Scientist: How does this 64-residue minibinder sit on its target, small ribosomal subunit protein bS6 from Streptococcus sanguinis?

Target: MAKYEILYIIRPNIEEEAKNALVARFDSILTDNGATVVESKDWEKRRLAYEIQDFREGLYHIVNVEANDDAALKEFDRLSKINADILRHMIVKLDA

Starting design: ESPEDVREAEEIIKDAKKIEARHKREGDPEATRFARLFIKFLRQRSEFFDLQTAYDFYYILKSL

Colleague: Its second helix lies across the target's sheet, where F34, L37 and F41 together cover target L7, W43, M90 and V92. Binder F48 reaches from a loop to a target helix, while F57 in the third helix rests on the sheet. All structures and binding changes here are computed predictions, unconfirmed by measurement.

Scientist: Binder F34 touches target L7, W43 and M90, while L37 and F41 share target M90 and V92. Is F34M/L37M/F41Y an upgrade?

Colleague: Yes, a slight predicted upgrade, making it the incumbent, the design that further substitutions build on. M34 trades target M90 for Y60, M37 adds target I6 and I62, and Y41 keeps its partners. Flexible methionines may fit the sheet better, though no substitution is isolated.

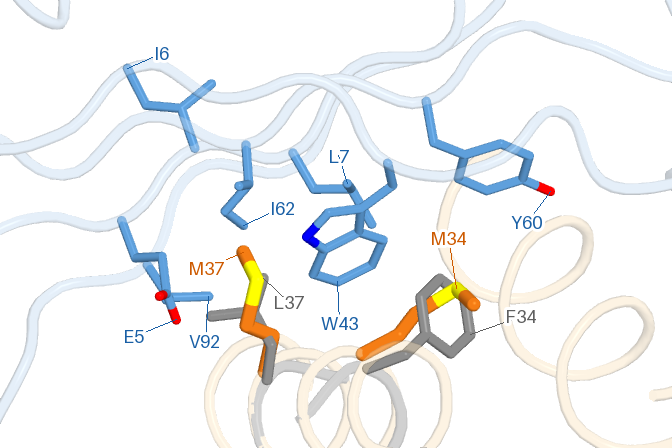
Binder L37M and F34M near target L7, W43 and I62, with old side chains gray, new ones orange and target residues blue. These views use one predicted model apiece and draw its polar contacts as dashes; the text counts only contacts that most of the models share.

Scientist: Binder A31 grazes target R46, K40 lies against target V92 and L94, and Y59 against target Y50. After A31L/K40R/Y59N, is binding more or less avid?

Colleague: Apparently neither in the predictions, so the incumbent stays. L31 meets target K45, R40 keeps lysine's partners, and N59 hydrogen-bonds to target Y50, without evident net benefit.

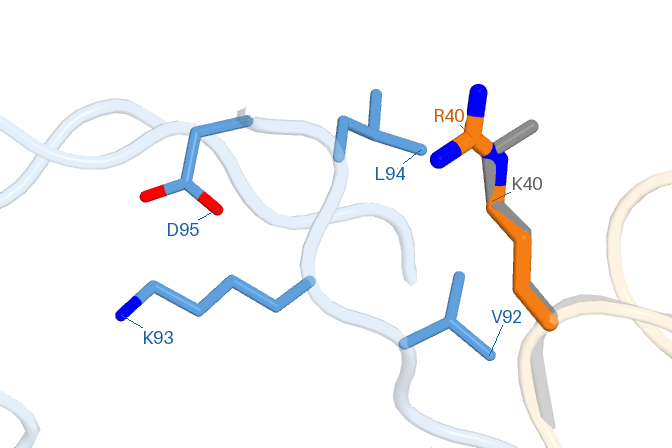
Binder K40R beside target V92 and L94.

Scientist: Binder Y55, in the third helix, only brushes target Y50. Would K40R/Y55R/Y59E strengthen the grip?

Colleague: No, predicted binding stays roughly where it was, and the incumbent remains. All three positions keep their neighbors, suggesting that neither tyrosine ring is essential.

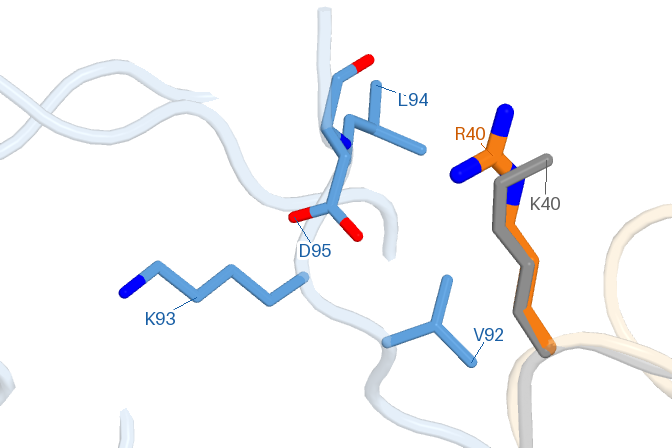
Binder K40R along target residues V92 to D95.

Scientist: Binder loop residue E47 pairs with target K74 but sits near acidic D70, while binder E11 and L61 make no lasting contact. Does E11R/E47K/Y59D/L61V lose affinity?

Colleague: No, predicted affinity is preserved, with no change of incumbent. K47 pairs with target D70 but now faces K74, probably exchanging one attraction and repulsion for another. D59 shifts to target I52 and Q53.

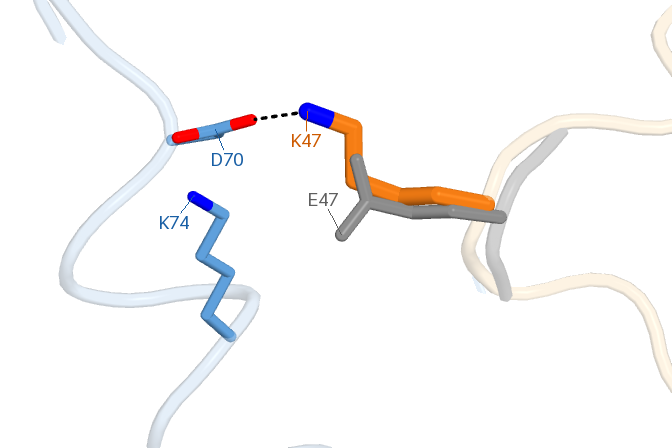
Binder E47K beside target D70 and K74.

Scientist: The binder's terminal L64 skims target R46 and R47. Is E11R/K40R/Y59N/L64Q enhancing, neutral or detrimental?

Colleague: Enhancing, by prediction, and all four carry forward. Q64 hydrogen-bonds to target R47, while the other positions keep their contact patterns. A polar end plausibly suits this charged loop. The other three substitutions have appeared in neutral designs, which points toward Q64 without isolating it.

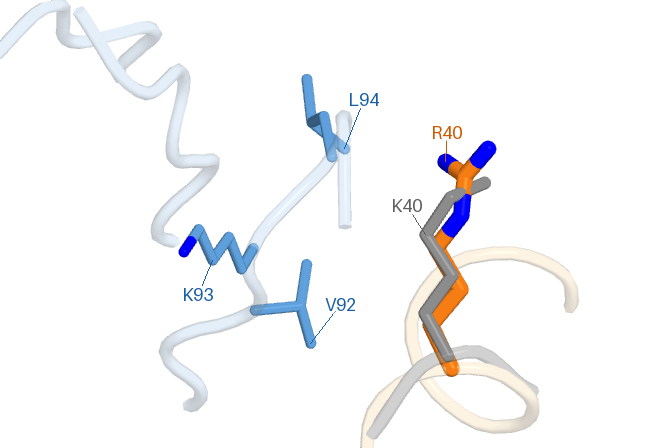
Binder K40R near target V92, K93 and L94.

Scientist: Binder F48 nestles against target L73, K74, D77 and I91, D56 pairs with target R88, and A31 now grazes target R47. Is A31Q/F48R/D56W an upgrade?

Colleague: No, more of a predicted sidegrade, so it is set aside. R48 gives up target K74 and I91 for a salt bridge to D70. W56 loses aspartate's salt bridge but covers target I9, R56 and R88, and Q31 hardly engages. Gains and losses may cancel.

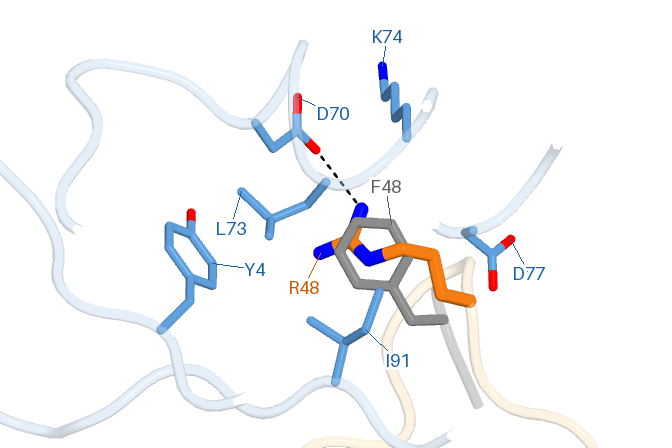
Binder F48R among target D70, L73, D77 and I91.

Scientist: Binder F38 touches target M90, and F57 spans target I9, R88, H89 and M90. Does F38Y/F48L/F57M bind more or less avidly?

Colleague: Less avidly, the predictions suggest, and the incumbent holds. L48 keeps the same partners, but Y38 scarcely reaches target M90, and M57 retains only that contact. Losing the broad ring at 57 is a plausible cause.

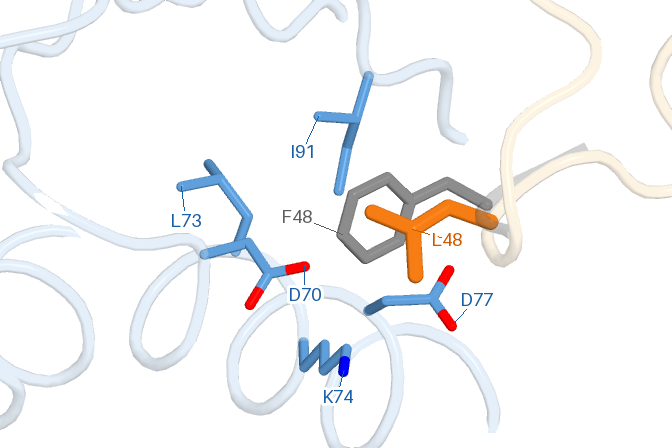
Binder F48L beside target L73, K74, D77 and I91.

Scientist: Binder N59 rests on target Y50, Q64 hydrogen-bonds to target R47, and E20 has no stable partner. Would E20K/A31L/N59R/Q64N strengthen the grip?

Colleague: No, it weakens the modelled grip and is dropped. L31 meets target R46 and R59 hydrogen-bonds to target Y50, but binder N64 loses the bond to target R47. Asparagine, one carbon shorter than glutamine, may lack the reach.

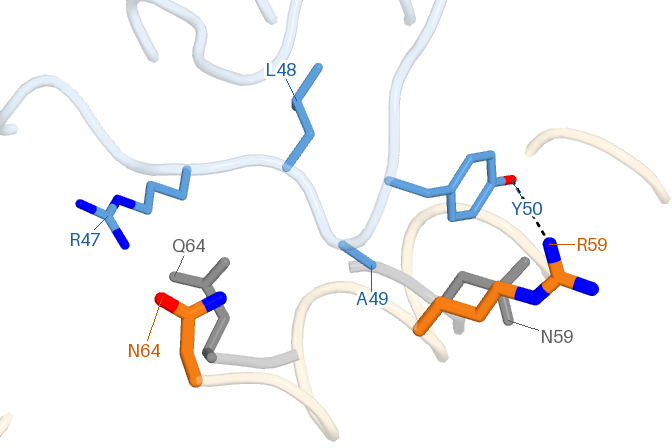
Binder N59R and Q64N along target residues R47 to Y50.

Scientist: Binder M34 contacts target L7, W43 and Y60; M37 covers target E5, I6, L7, M90 and V92; and I60 touches target A49. Does M34V/M37L/I60M lose affinity?

Colleague: Yes, predicted affinity is lost, so the incumbent stays. V34 keeps its partners and M60 moves to target I9 and R56, but L37 misses target I6 and L7. Branched leucine may not extend across the sheet as methionine does.

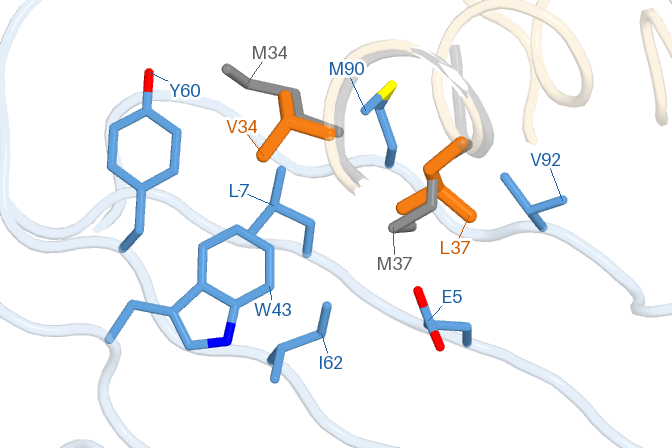
Binder M37L and M34V over target L7, W43 and M90.

Scientist: Binder D28 pairs with target K45 and R47, R33 engages target E5, W43, I62 and N64, and Y41 covers target M90 and V92. How would you classify D28E/R33V/M34R/Y41F?

Colleague: Neutral in the predictions, and not adopted. E28 keeps target R47, V33 only target W43, and R34 touches target L7 near the like-charged R47. F41 retains both partners. Binder R36 takes over the salt bridge to target E5, perhaps cushioning the losses.

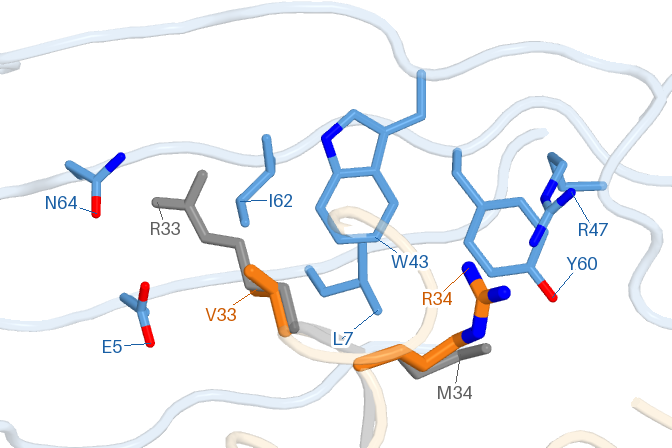
Binder R33V and M34R near target E5, L7, W43 and R47.

Scientist: Unlike Y41, binder R11 and E26 in the first helix have no regular target contact. Is R11E/E26R/Y41M an upgrade?

Colleague: No, a predicted downgrade, leaving the incumbent in place. M41 keeps target M90 but loses V92, while the other two remain unengaged. An aromatic ring may be better at spanning that hydrophobic pair.

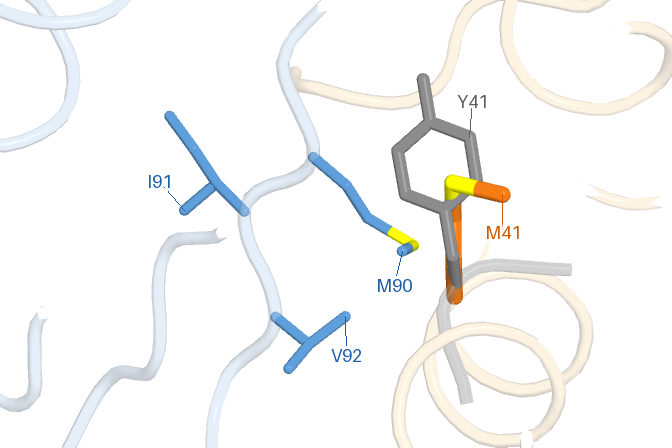
Binder Y41M beside target M90, I91 and V92.

Scientist: Binder I19 in the first helix has no lasting target contact, A31 skims target R47, and F38 touches target M90. After I19L/A31L/F38L, is binding more or less avid?

Colleague: Slightly more avid, as modelled, and this becomes the incumbent. L31 leans on target R46, which now pairs with binder D28 and E30. L38 eases away from target M90, and L19 stays unengaged. The contacts don't settle the cause, since A31L also appears in neutral and poorer designs.

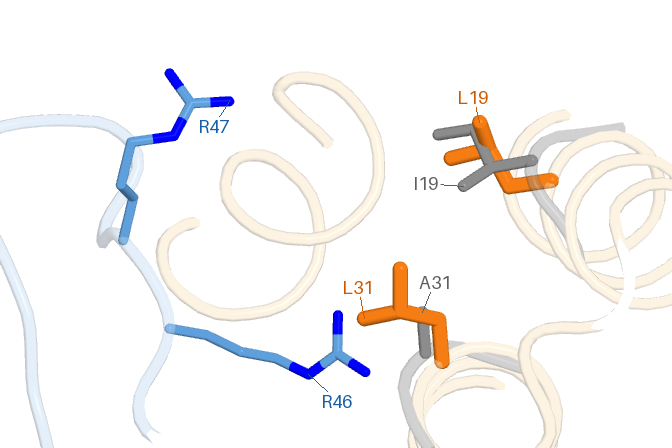
Binder A31L and I19L, shown with target R46 and R47.

Scientist: Binder F57 now covers target L7, I9, R88 and M90, E47 sits by target D70 and K74, and Q64 bonds to target R47's backbone. Would E47K/F57W/Q64I tighten the grip?

Colleague: No, it is expected to weaken it, so the incumbent remains. K47 pairs with target D70 and W57 adds target Y60 and H89, but I64 merely rests against target R47. The lost hydrogen bond or tryptophan's bulk could be responsible.

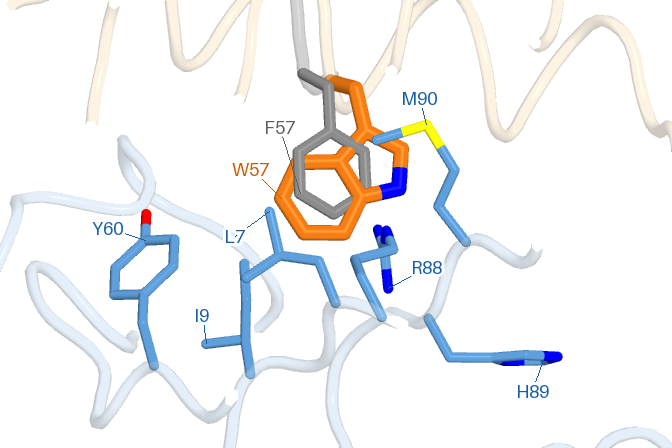
Binder F57W among target L7, I9, Y60 and H89.

Scientist: Binder E30 engages target W43, E44 and R46, M34 and M37 flank target L7, and Q52 brushes target Y50. Does E30F/M34I/M37Y/Q52F lose affinity?

Colleague: Yes, the predicted loss is large, and nothing carries forward. F30 forfeits the hydrogen bond to target E44 and the salt bridge to R46. I34 keeps its partners, and F52 has none. Y37 hydrogen-bonds to the sheet's backbone, yet binder R33 loses target E39 and N64, so the rigid ring may disturb the helix's seating.

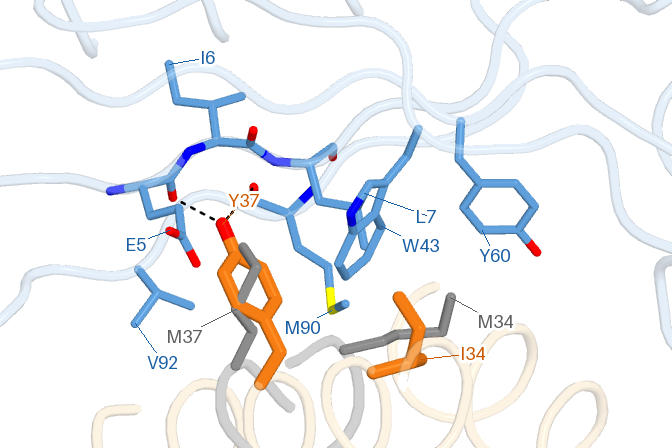
Binder M37Y and M34I over target E5, I6, L7 and M90.

Scientist: Binder D28 pairs with target R46, and D56, next to F57, contacts target Y50, I52 and R88. Is D28Q/D56Y/F57Y enhancing, neutral or detrimental?

Colleague: Neutral, as computed, and the incumbent holds. Q28 meets target L48, and Y56 covers target I9, R56 and R88. Y57 preserves the ring's contacts and bonds to target L7's backbone. These additions may offset the lost salt bridges.

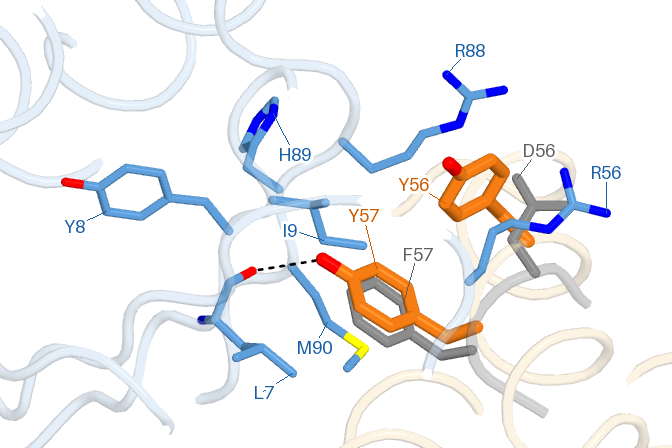
Binder F57Y and D56Y near target L7, I9, R56 and R88.

Scientist: Binder Y41 and F57 share target M90, while N59 hydrogen-bonds to target Y50. Is Y41K/F57W/N59Y an upgrade?

Colleague: No, a large predicted downgrade, and it is dropped. K41 loses target V92 and Y59 leaves target Y50, although W57 gains a bond to target H89's backbone. Putting a charge on the hydrophobic patch is probably costly, and tryptophan may again fit poorly.

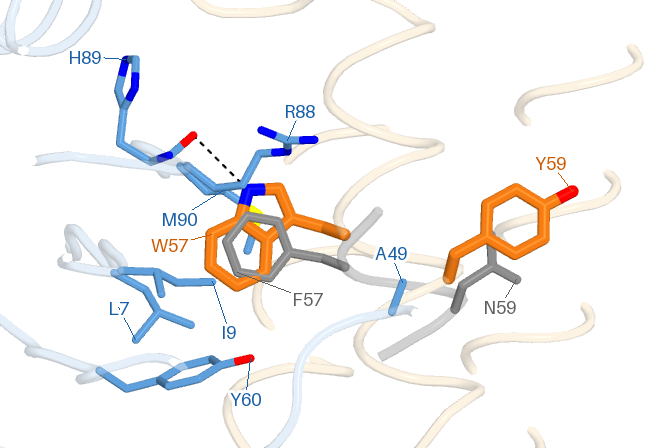
Binder F57W and N59Y with target L7, A49 and H89.

Scientist: Binder R33 forms salt bridges to target E5 and E39, M34 reaches target Y60, and F48 lies on the target helix. Does R33I/M34V/F48R bind more or less avidly?

Colleague: Slightly less avidly, by prediction, so the incumbent stays. I33 keeps only target W43, V34 loses target Y60, and R48 trades target K74 and I91 for D70. Binder R36 again pairs with target E5, which may limit the damage.

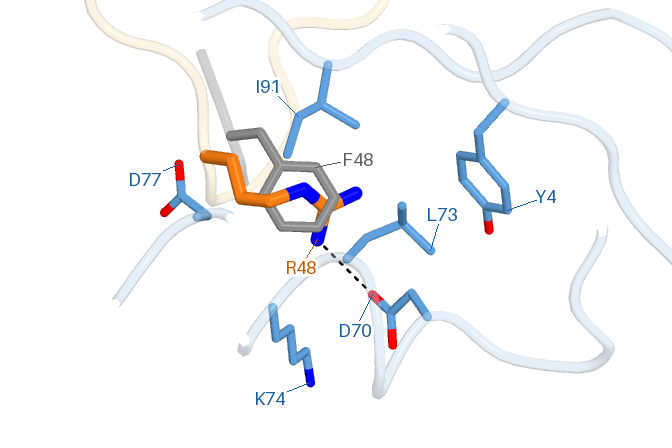
Binder F48R near target D70, L73, K74 and D77.

Scientist: Binder E30 and R33 both touch target W43 and form salt bridges nearby, and N59 bonds to target Y50. Would E30I/R33N/N59W strengthen the grip?

Colleague: No, the computed grip weakens, and the incumbent remains. I30 and N33 still touch target W43, and N33 hydrogen-bonds to target E5, but the salt bridges vanish. W59 meets target Y50 without a hydrogen bond. Packing apparently fails to repay these combined polar losses.

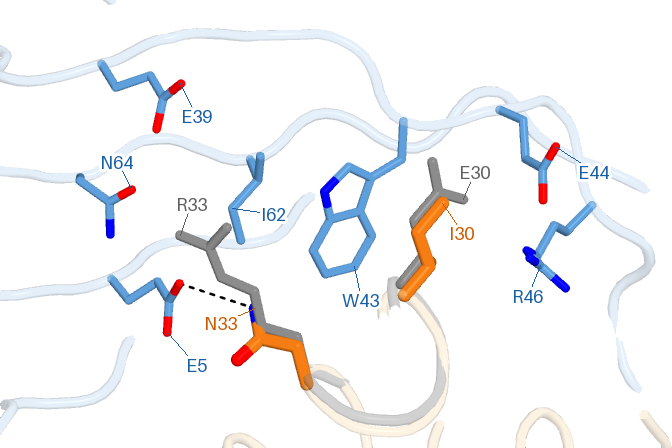
Binder R33N and E30I near target E5, E39, W43 and R46.

Scientist: Binder M37, R40 and Y41 converge on target V92, while S63 touches target A49 and bonds through its backbone to target R47. Does M37W/R40V/Y41L/S63L lose affinity?

Colleague: Yes, predicted affinity falls sharply, and the incumbent stands. W37 gains target W43 but loses I6, V40 loses target L94, L41 loses target V92, and L63 lacks the backbone bond. Excess bulk at 37 with thinner coverage beside it is a likely explanation.

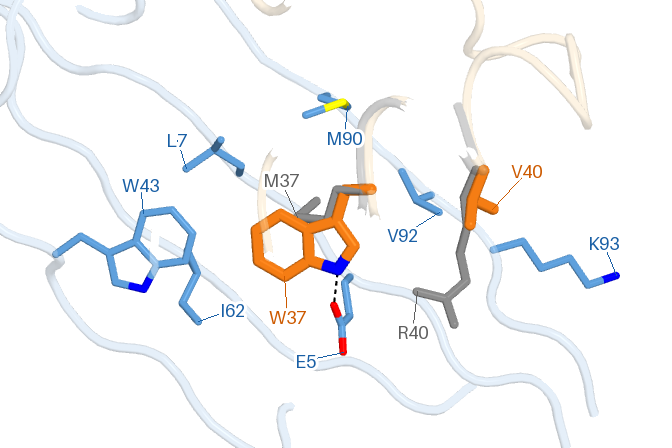
Binder M37W and R40V over target L7, W43, M90 and V92.

Scientist: Which design comes out best overall?

Colleague: The one carrying E11R/I19L/A31L/F34M/L37M/F38L/K40R/F41Y/Y59N/L64Q. It is predicted to bind far better than the start, with a confidently modelled interface.

Its sequence: ESPEDVREAERIIKDAKKLEARHKREGDPELTRMARMLIRYLRQRSEFFDLQTAYDFYNILKSQ

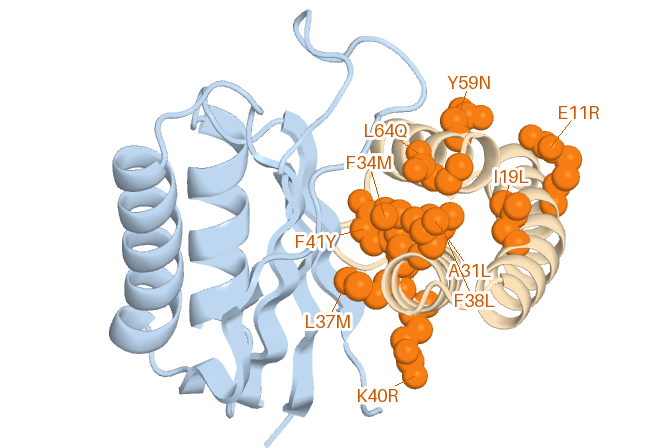
The whole final complex, with the target pale blue, the binder pale orange and side chains that differ from the start as orange spheres.

Scientist: What does this target want from a binder?

Colleague: The substitutions come in groups, so each preference is an inference. The predictions favor well-fitted hydrophobic coverage of target L7, I9, M90 and V92. On the binder, that means flexible methionine at 37 and phenylalanine or tyrosine at 41 and 57. Binder M34 and F48 extend the coverage but seem less strictly required.

Around that core, they favor polar partners: binder Q64 for target R47, binder E30 for target E44's backbone and R46, and binder R33 for target E5 and E39, though binder R36 can partly stand in. Binder positions 47, 56 and 59 look more permissive.

The predictions disfavor designs with large rings at binder position 37, nonaromatic residues at 41, methionine or tryptophan at 57, or no hydrogen bond from 64. Extra contacts from a bigger side chain do not by themselves signal a better fit.